Designing a minibinder against a bacterial ATP-grasp domain-containing protein

The surface this binder covers is made of several strands, a short helical stretch and nearby loops on a bacterial ATP-grasp domain-containing protein. It mixes aromatic and aliphatic side chains with polar and charged ones. All structures here are computed rather than measured, and every change in binding reflects a prediction of how well a variant's interface holds together.

Target sequence: MHQLIEKARREGRHLLEPEVLSLLEDYGIHVPRYTLIHNEDEALKASRSIGWPVVMKVVSPDIIHKTESGGVFIGLQNEKQVSEAFSQLYALESKENRIEGLIIYPFQKHDVELSVGMVRDLQFGPVITFGLGGIWIEVFRDIAYGIAPLSHKEAEDMLDSIRAHSILKGMRKRSPADRKALCELLIRLSQMAMKEDAIKEIDLNPVFPMEKGYFIADGRVIL

Starting binder sequence: MSEERRKEVEEMKRQADEAYKEFKESDNDASEEFREAIKEEYEEFKKTYDDVMNDDTDDEEEIQKGYNELVQIFLAVKQMIKHALR

Predicted starting complex, target first:
Amino acid sequence: MHQLIEKARREGRHLLEPEVLSLLEDYGIHVPRYTLIHNEDEALKASRSIGWPVVMKVVSPDIIHKTESGGVFIGLQNEKQVSEAFSQLYALESKENRIEGLIIYPFQKHDVELSVGMVRDLQFGPVITFGLGGIWIEVFRDIAYGIAPLSHKEAEDMLDSIRAHSILKGMRKRSPADRKALCELLIRLSQMAMKEDAIKEIDLNPVFPMEKGYFIADGRVIL
Amino acid sequence: MSEERRKEVEEMKRQADEAYKEFKESDNDASEEFREAIKEEYEEFKKTYDDVMNDDTDDEEEIQKGYNELVQIFLAVKQMIKHALR
């Protein structure tokens, strides 16, 4: 069992976002450059190193729905905005809302959002999911499922089986998505799911398809 | 189709039926549109199940294709119901 998973289980909590990103990296999944920060000076240094614009999010075992709670600031373009976001995020701290720090990483704008995940099925074990991001019924009906462990052929078939696959090919003058990188994401997620029995669900949403690689903008791991 | 696969297909049917019954009996907040989508997917599962169980072909590629299609629909039904019951 991965040590971050063991730690979260001992503490009776979900994985924190920096822990999710670290776990993904250990399984060879590319994540955005990120920094965990605890004070304003660290936030400013991290922003200058990462480059503008940036995202800042609260890191808390108690704040589950970060956007609705005011725990996320996106598109921060300068140090004044970062300082203001830092103050507002830490203002969420209370007896009921412990703050372990803030996470900061690049803001990536993209008009296509993917959802990549894993659910553990009683009959089939780990099942990798792939589709467009969102909550509309058409999105739920356009998900590809792959039983882990995935072969390269099976990962390619998942990409090709969704109705929205034309968006990945670069329709309407978009650059084509990096197919090799997306297949590798599915395969490596499959490998992680096979090795970590304690993981019940993984939700990488949104994932932005890029001409080179991909960008995981949010991720959750449920034990 | 092998005896092992036949048992897997029958188990999928049992689970899908049980999940749909739980969904229908639950006091959930799913929209009428989403309820209809789940019903349509469950009906497609049942139709595909019947096609798989009644297919007399000995073409292994066609057998595998039908089984894979059934697995896809089965997982979709369970995922949609799980979302609706959340």

The binder has 86 residues and three helices. Every target residue named below is numbered above 100, so lower numbers belong to the binder. Initially, helix 1 meets the target's Gln123 and Phe124 loop, helix 2 meets Ile137, Phe140 and Arg141, and helix 3 crosses the strands. Each round makes several changes to the baseline, the best design so far, so no outcome can be assigned to one change alone.

1. What happens with p.Glu8Phe/p.Glu33Ala/p.Phe34Leu? The variant is expected to be a much weaker binder. In helix 1, Phe8 keeps the backbone hydrogen bond to Gln123 and adds packing against it and Phe124, but Gln15 loses its hydrogen bond to Gln123. In helix 2, Ala33 hardly reaches Ile137, and Leu34 no longer touches Phe140. The smaller side chains probably leave that hydrophobic patch underfilled.

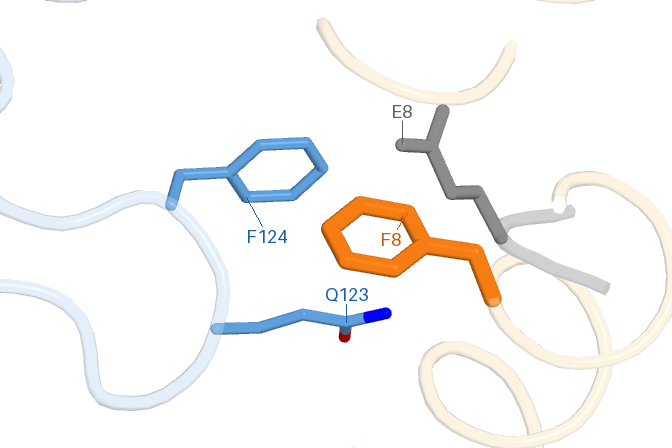
The p.Glu8Phe change beside target Gln123 and Phe124, with the old side chain gray, the new one orange and target residues blue, as in all close-ups. In every panel, a dashed line is a polar contact in that particular model; the description keeps to bonds found in a majority of the models.

2. How does p.Glu11Gln/p.Glu36Gln/p.Lys82Arg compare with the start? It is expected to enhance affinity, and becomes the baseline. Arg82, in helix 3, keeps lysine's salt bridge to Glu201 and also rests against Val119, which may suit its longer reach and flat guanidinium group. Gln11 lies against Gln123 as glutamate did, and position 36 makes no lasting contact either way. Met12 gains a backbone hydrogen bond to Gln123, while Gln72 stops packing against Tyr145.

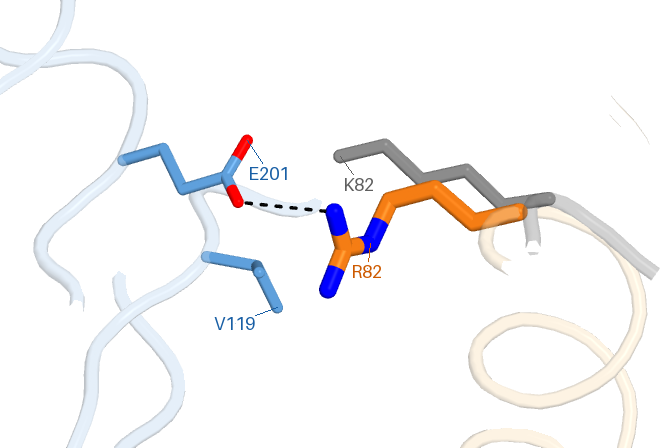
The p.Lys82Arg change with target Val119 and Glu201.

3. What does p.Glu41Asp/p.Ala76Leu/p.Gln79Leu do? It is computed to be unfavorable. Both helix 3 leucines reach Phe140, but position 79 gives up Tyr145, and Gln72 loses its hydrogen bond to that residue's backbone. In helix 2, the shorter Asp41 loses a marginal contact with Arg141, and Glu40's salt bridge to it disappears. The added nonpolar contact may not repay these polar losses.

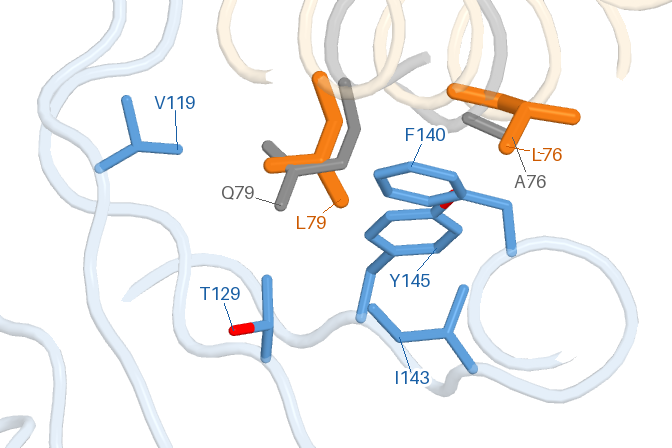
The p.Gln79Leu and p.Ala76Leu changes near target Phe140, Ile143 and Tyr145.

4. Where does p.Glu33Asp/p.Ala37Lys/p.Phe74Trp rank? It ranks far lower. Asp33 escapes a like-charge approach to Glu138, but Lys37 loses alanine's contact with Ile137. In helix 3, Trp74 stays against Phe124 and hydrogen-bonds to Gln123, while Glu8, Gln11 and Met12 all lose interactions with Gln123. The larger ring may be crowding helix 1 away from the loop.

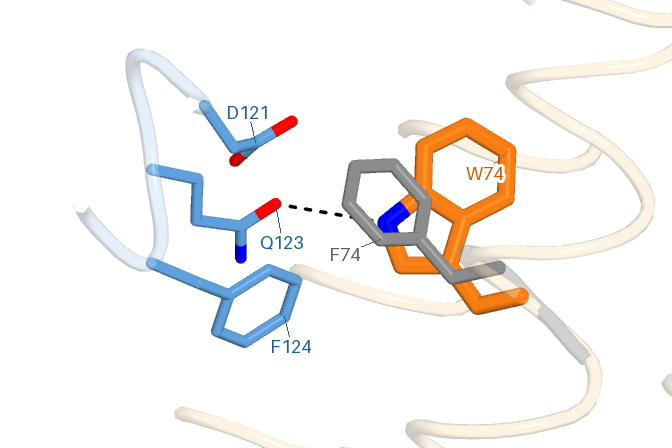
The p.Phe74Trp change beside target Asp121, Gln123 and Phe124.

5. What follows from p.Glu8Lys/p.Glu33Arg/p.Tyr67Lys? These changes are expected to hurt greatly. Arg33 removes the like charge near Glu138 and lies against Ile137, and Lys8 preserves the backbone hydrogen bond to Gln123. However, Lys67 in helix 3 loses tyrosine's faint contact with Phe124, and Met12 and Gln15 lose their hydrogen bonds to Gln123. A loosened hold on the loop could explain the drop.

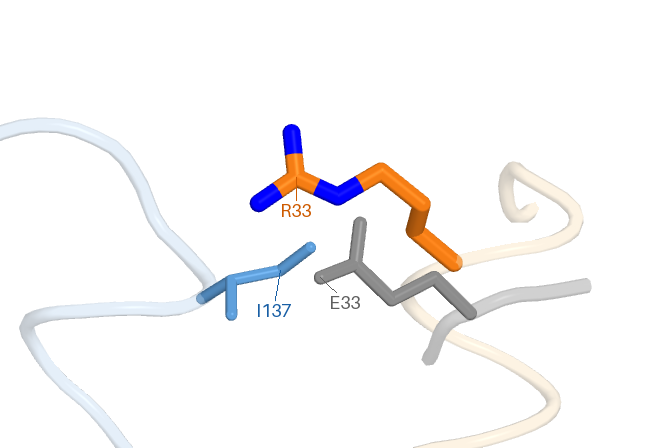
The p.Glu33Arg change next to target Ile137.

6. How does the binder fare with p.Glu8Tyr/p.Gln79Trp/p.Arg82Asn? It is expected to be a weaker binder. Tyr8 adds packing against Gln123 and Phe124, and Trp79 reaches Ile137 and Ile143 as well as Tyr145. Asn82, though, trades the Glu201 salt bridge for a hydrogen bond and leaves Val119. Phe34 moves off Ile137 and Phe140, and Glu40 loses its salt bridge, suggesting that the bulky tryptophan displaces helix 2.

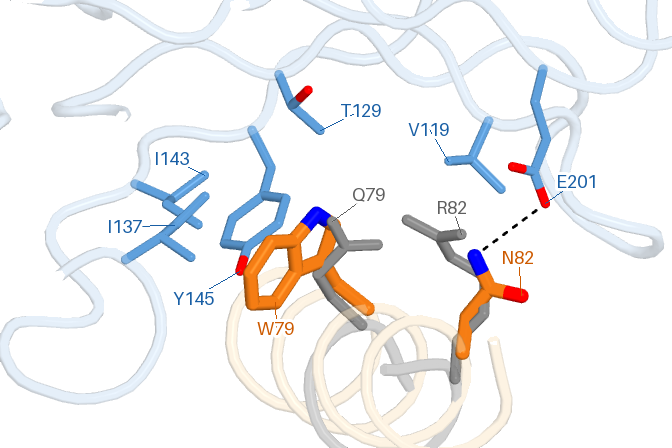
The p.Gln79Trp and p.Arg82Asn changes among target Val119, Ile137, Ile143, Tyr145 and Glu201.

7. What is the effect of p.Glu8Gly/p.Tyr67Trp/p.Arg82Lys? The combination is expected to reduce affinity. Trp67 makes fuller contact with Phe124. Lys82 still pairs with Glu201 but no longer reaches Val119, consistent with arginine offering more than charge. Gly8 keeps the backbone hydrogen bond to Gln123 while Met12 loses its own, and glycine's flexibility may unsettle helix 1.

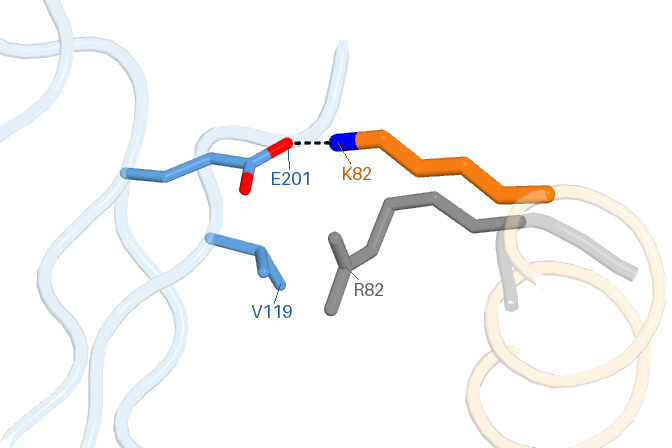
The p.Arg82Lys change with target Val119 and Glu201.

8. What comes of p.Gln15Asn/p.Gln72Val/p.Phe74Gln? The set is computed to be strongly unfavorable. Asn15 still hydrogen-bonds to Gln123, but both helix 3 changes remove interactions. Val72 has no polar side chain to bond with the Tyr145 backbone, and Gln74 only grazes Phe124, where an aromatic ring used to pack. Those losses are the likeliest explanation.

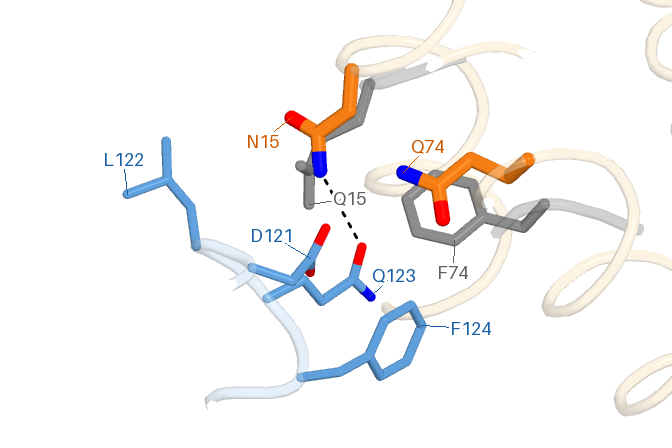
The p.Phe74Gln and p.Gln15Asn changes along the target loop from Asp121 to Phe124.

9. Does p.Met12Thr/p.Gln15Ile/p.Phe34Leu help or hurt? It is expected to hurt. Thr12 hydrogen-bonds to Gln123 but lacks methionine's reach to Phe124, and nonpolar Ile15 cannot replace glutamine's hydrogen bond. Gln11 also comes away from Gln123, and Leu34 again keeps Ile137 while missing Phe140. Contact thins at both aromatic sites, which plausibly accounts for the result.

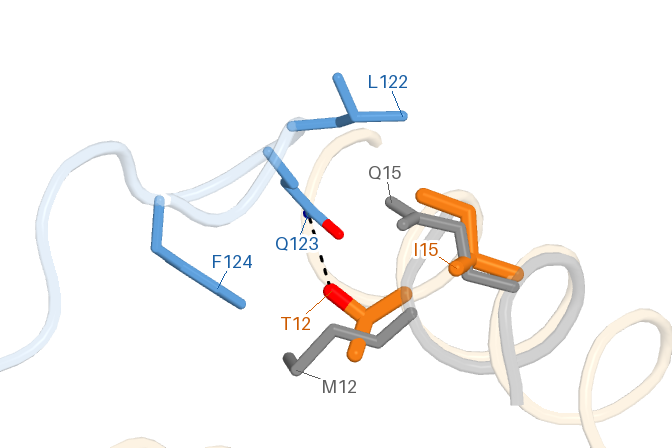
The p.Met12Thr and p.Gln15Ile changes near target Leu122, Gln123 and Phe124.

10. How does p.Met12Glu/p.Val71Met/p.Gln72Asn stand against the baseline? It ranks much lower, and its placement on the target is too uncertain for new contacts to be read. Previously, Met12 and Val71 both touched Phe124, and Gln72 bonded to the Tyr145 backbone. A charge beside Phe124 and a shorter amide at 72 might be poorly tolerated, but this is conjecture.

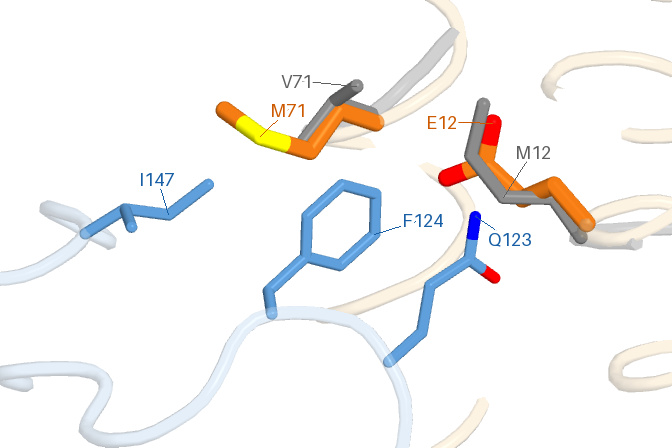
The p.Met12Glu and p.Val71Met changes, laid onto the earlier design's pose, with target Gln123, Phe124 and Ile147.

11. What is predicted for p.Gln15Pro/p.Lys78Asp/p.Arg82Gln? Affinity is expected to fall sharply. In helix 3, Asp78 turns a salt bridge with Asp121 into a meeting of like charges, and Gln82 loses both Glu201 and Val119. These acidic target residues appear to want positive partners. Pro15 also gives up the hydrogen bond to Gln123 and may distort helix 1.

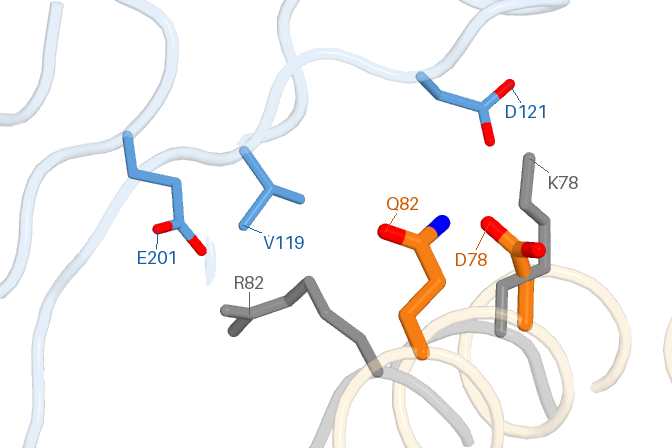
The p.Lys78Asp and p.Arg82Gln changes with target Val119, Asp121 and Glu201.

12. What happens with p.Glu44Leu/p.Val71Leu/p.Leu75Phe? This variant is expected to be a stronger binder, and is carried forward as the baseline. In helix 3, Leu71 keeps Phe124 and extends to Ile147. Phe75 retains Val127 and Tyr145 and adds Asp121, Phe124 and Ile147. The larger side chains seem to fill this mostly hydrophobic surface more completely. Position 44, in helix 2, has no stable target contact before or after.

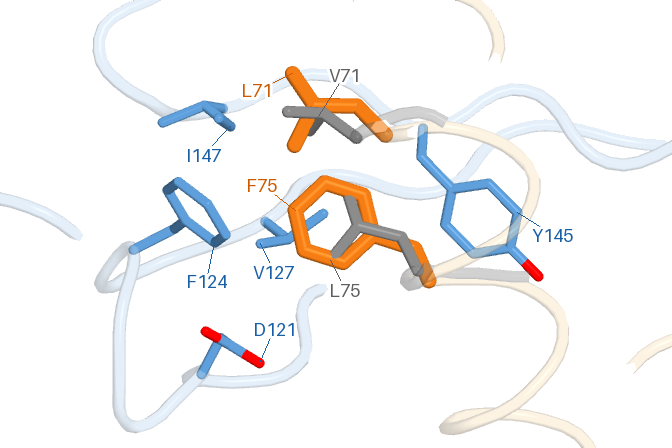
The p.Leu75Phe and p.Val71Leu changes against target Asp121, Phe124, Val127, Tyr145 and Ile147.

13. Where does p.Lys7Glu/p.Glu10Arg/p.Gln79Asn leave the design? It ranks about level, so the baseline stays. Neither helix 1 position makes lasting contact with the target before or after its charge reversal. Asn79 gives up Trp136 but stays against Tyr145 and hydrogen-bonds to it, which may be a roughly even exchange.

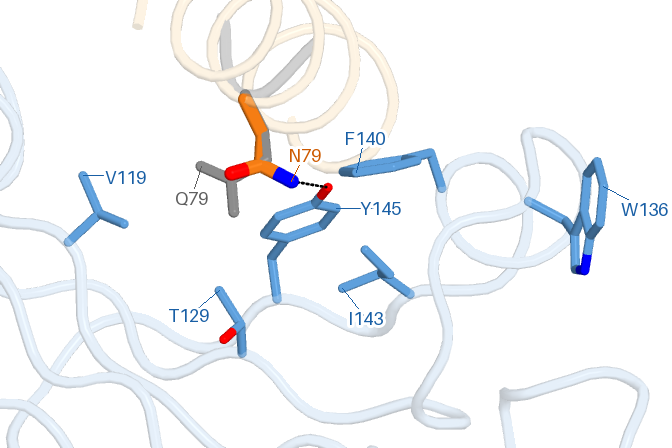
The p.Gln79Asn change near target Trp136, Phe140 and Tyr145.

14. What does p.Gln11Asn/p.Glu33Ser/p.Glu40Trp do to binding? It is computed to be highly unfavorable. Asn11 adds a hydrogen bond to Gln123, but Ser33 scarcely meets Ile137, and uncharged Trp40 cannot keep the salt bridge to Arg141. Phe34 and Gln79 also lose Trp136, and Ala37 loses Phe140, suggesting that helix 2 sits less snugly.

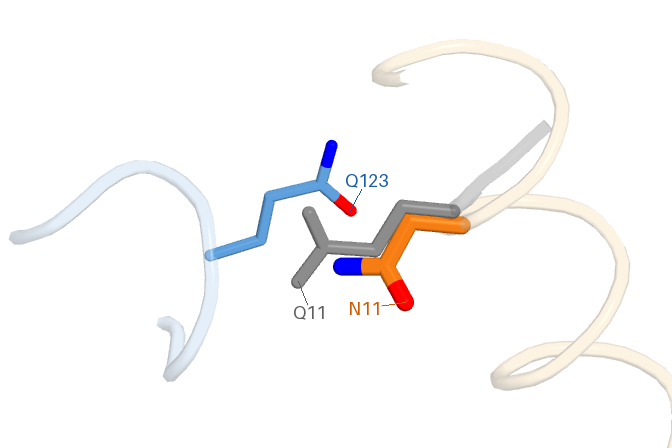
The p.Gln11Asn change beside target Gln123.

15. How does p.Met12Leu/p.Phe74Ile/p.Met80Tyr compare? It is expected to be a far weaker binder. Leu12 still meets Phe124, and Tyr80 in helix 3 meets Phe140, as the methionines did. Ile74, however, loses Phe124, and Glu8 lets go of both Gln123 and Phe124. A branched aliphatic side chain may be a poor substitute for the ring at 74.

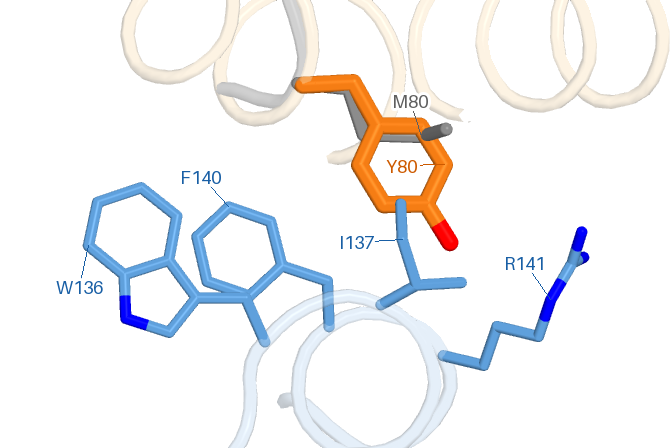
The p.Met80Tyr change near target Trp136, Ile137, Phe140 and Arg141.

16. What results from p.Gln11Leu/p.Leu71Phe/p.Phe74Met? The changes are expected to reduce affinity. Leu11 and Met74 keep their predecessors' contacts with Gln123 and Phe124, respectively, and Phe71 adds Val127 and Tyr145. Yet Phe75 shifts from Phe124 toward Val119, and Glu8 also leaves Phe124. The rings at 71 and 75 may compete for space, though the contacts do not settle this.

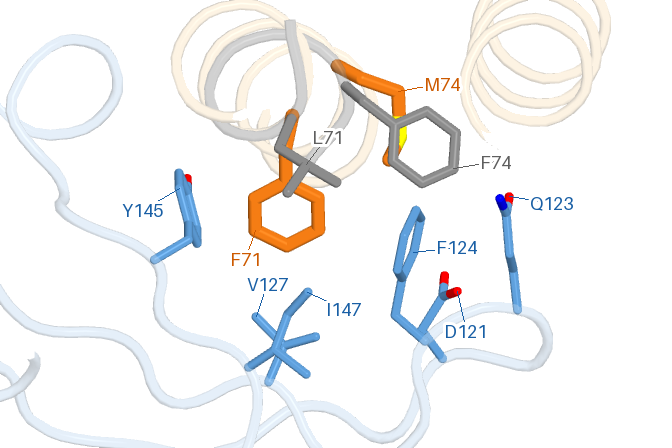
The p.Leu71Phe and p.Phe74Met changes with target Phe124, Val127, Tyr145 and Ile147.

The best design overall comes from round 12 and carries p.Glu11Gln/p.Glu36Gln/p.Glu44Leu/p.Val71Leu/p.Leu75Phe/p.Lys82Arg. It ranks higher than the start, and its interface is predicted with confidence.

Final binder sequence: MSEERRKEVEQMKRQADEAYKEFKESDNDASEEFRQAIKEEYELFKKTYDDVMNDDTDDEEEIQKGYNELLQIFFAVKQMIRHALR

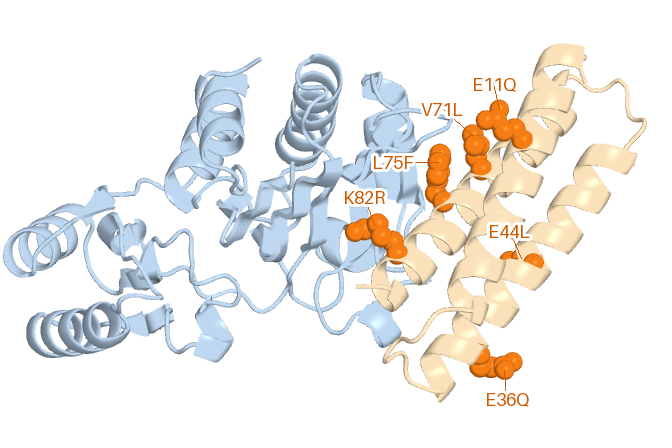
The final complex, with the target pale blue, the binder pale orange and side chains that differ from the start as orange spheres.

The predictions favor a hydrophobic center on helix 3, with Leu71 and Phe75 covering the target's Phe124, Val127, Tyr145 and Ile147, and with Phe74 and helix 1's Met12 also against Phe124. Phe34 and a small Ala37 suit the patch formed by Trp136, Ile137 and Phe140. Around these, the favored design matches charges: Lys78 with Asp121, Arg82 and Arg86 with Glu201, and Glu40 with Arg141. Gln15 hydrogen-bonds to Gln123, and Gln72 to the Tyr145 backbone.

Although no change was tested alone, the predictions argue against replacing Phe74 or Met12, shrinking Phe34 or Arg82, placing an acid opposite Asp121, or loosening helix 1 from Gln123. They favor extra bulk only where it fills space without displacing neighboring contacts.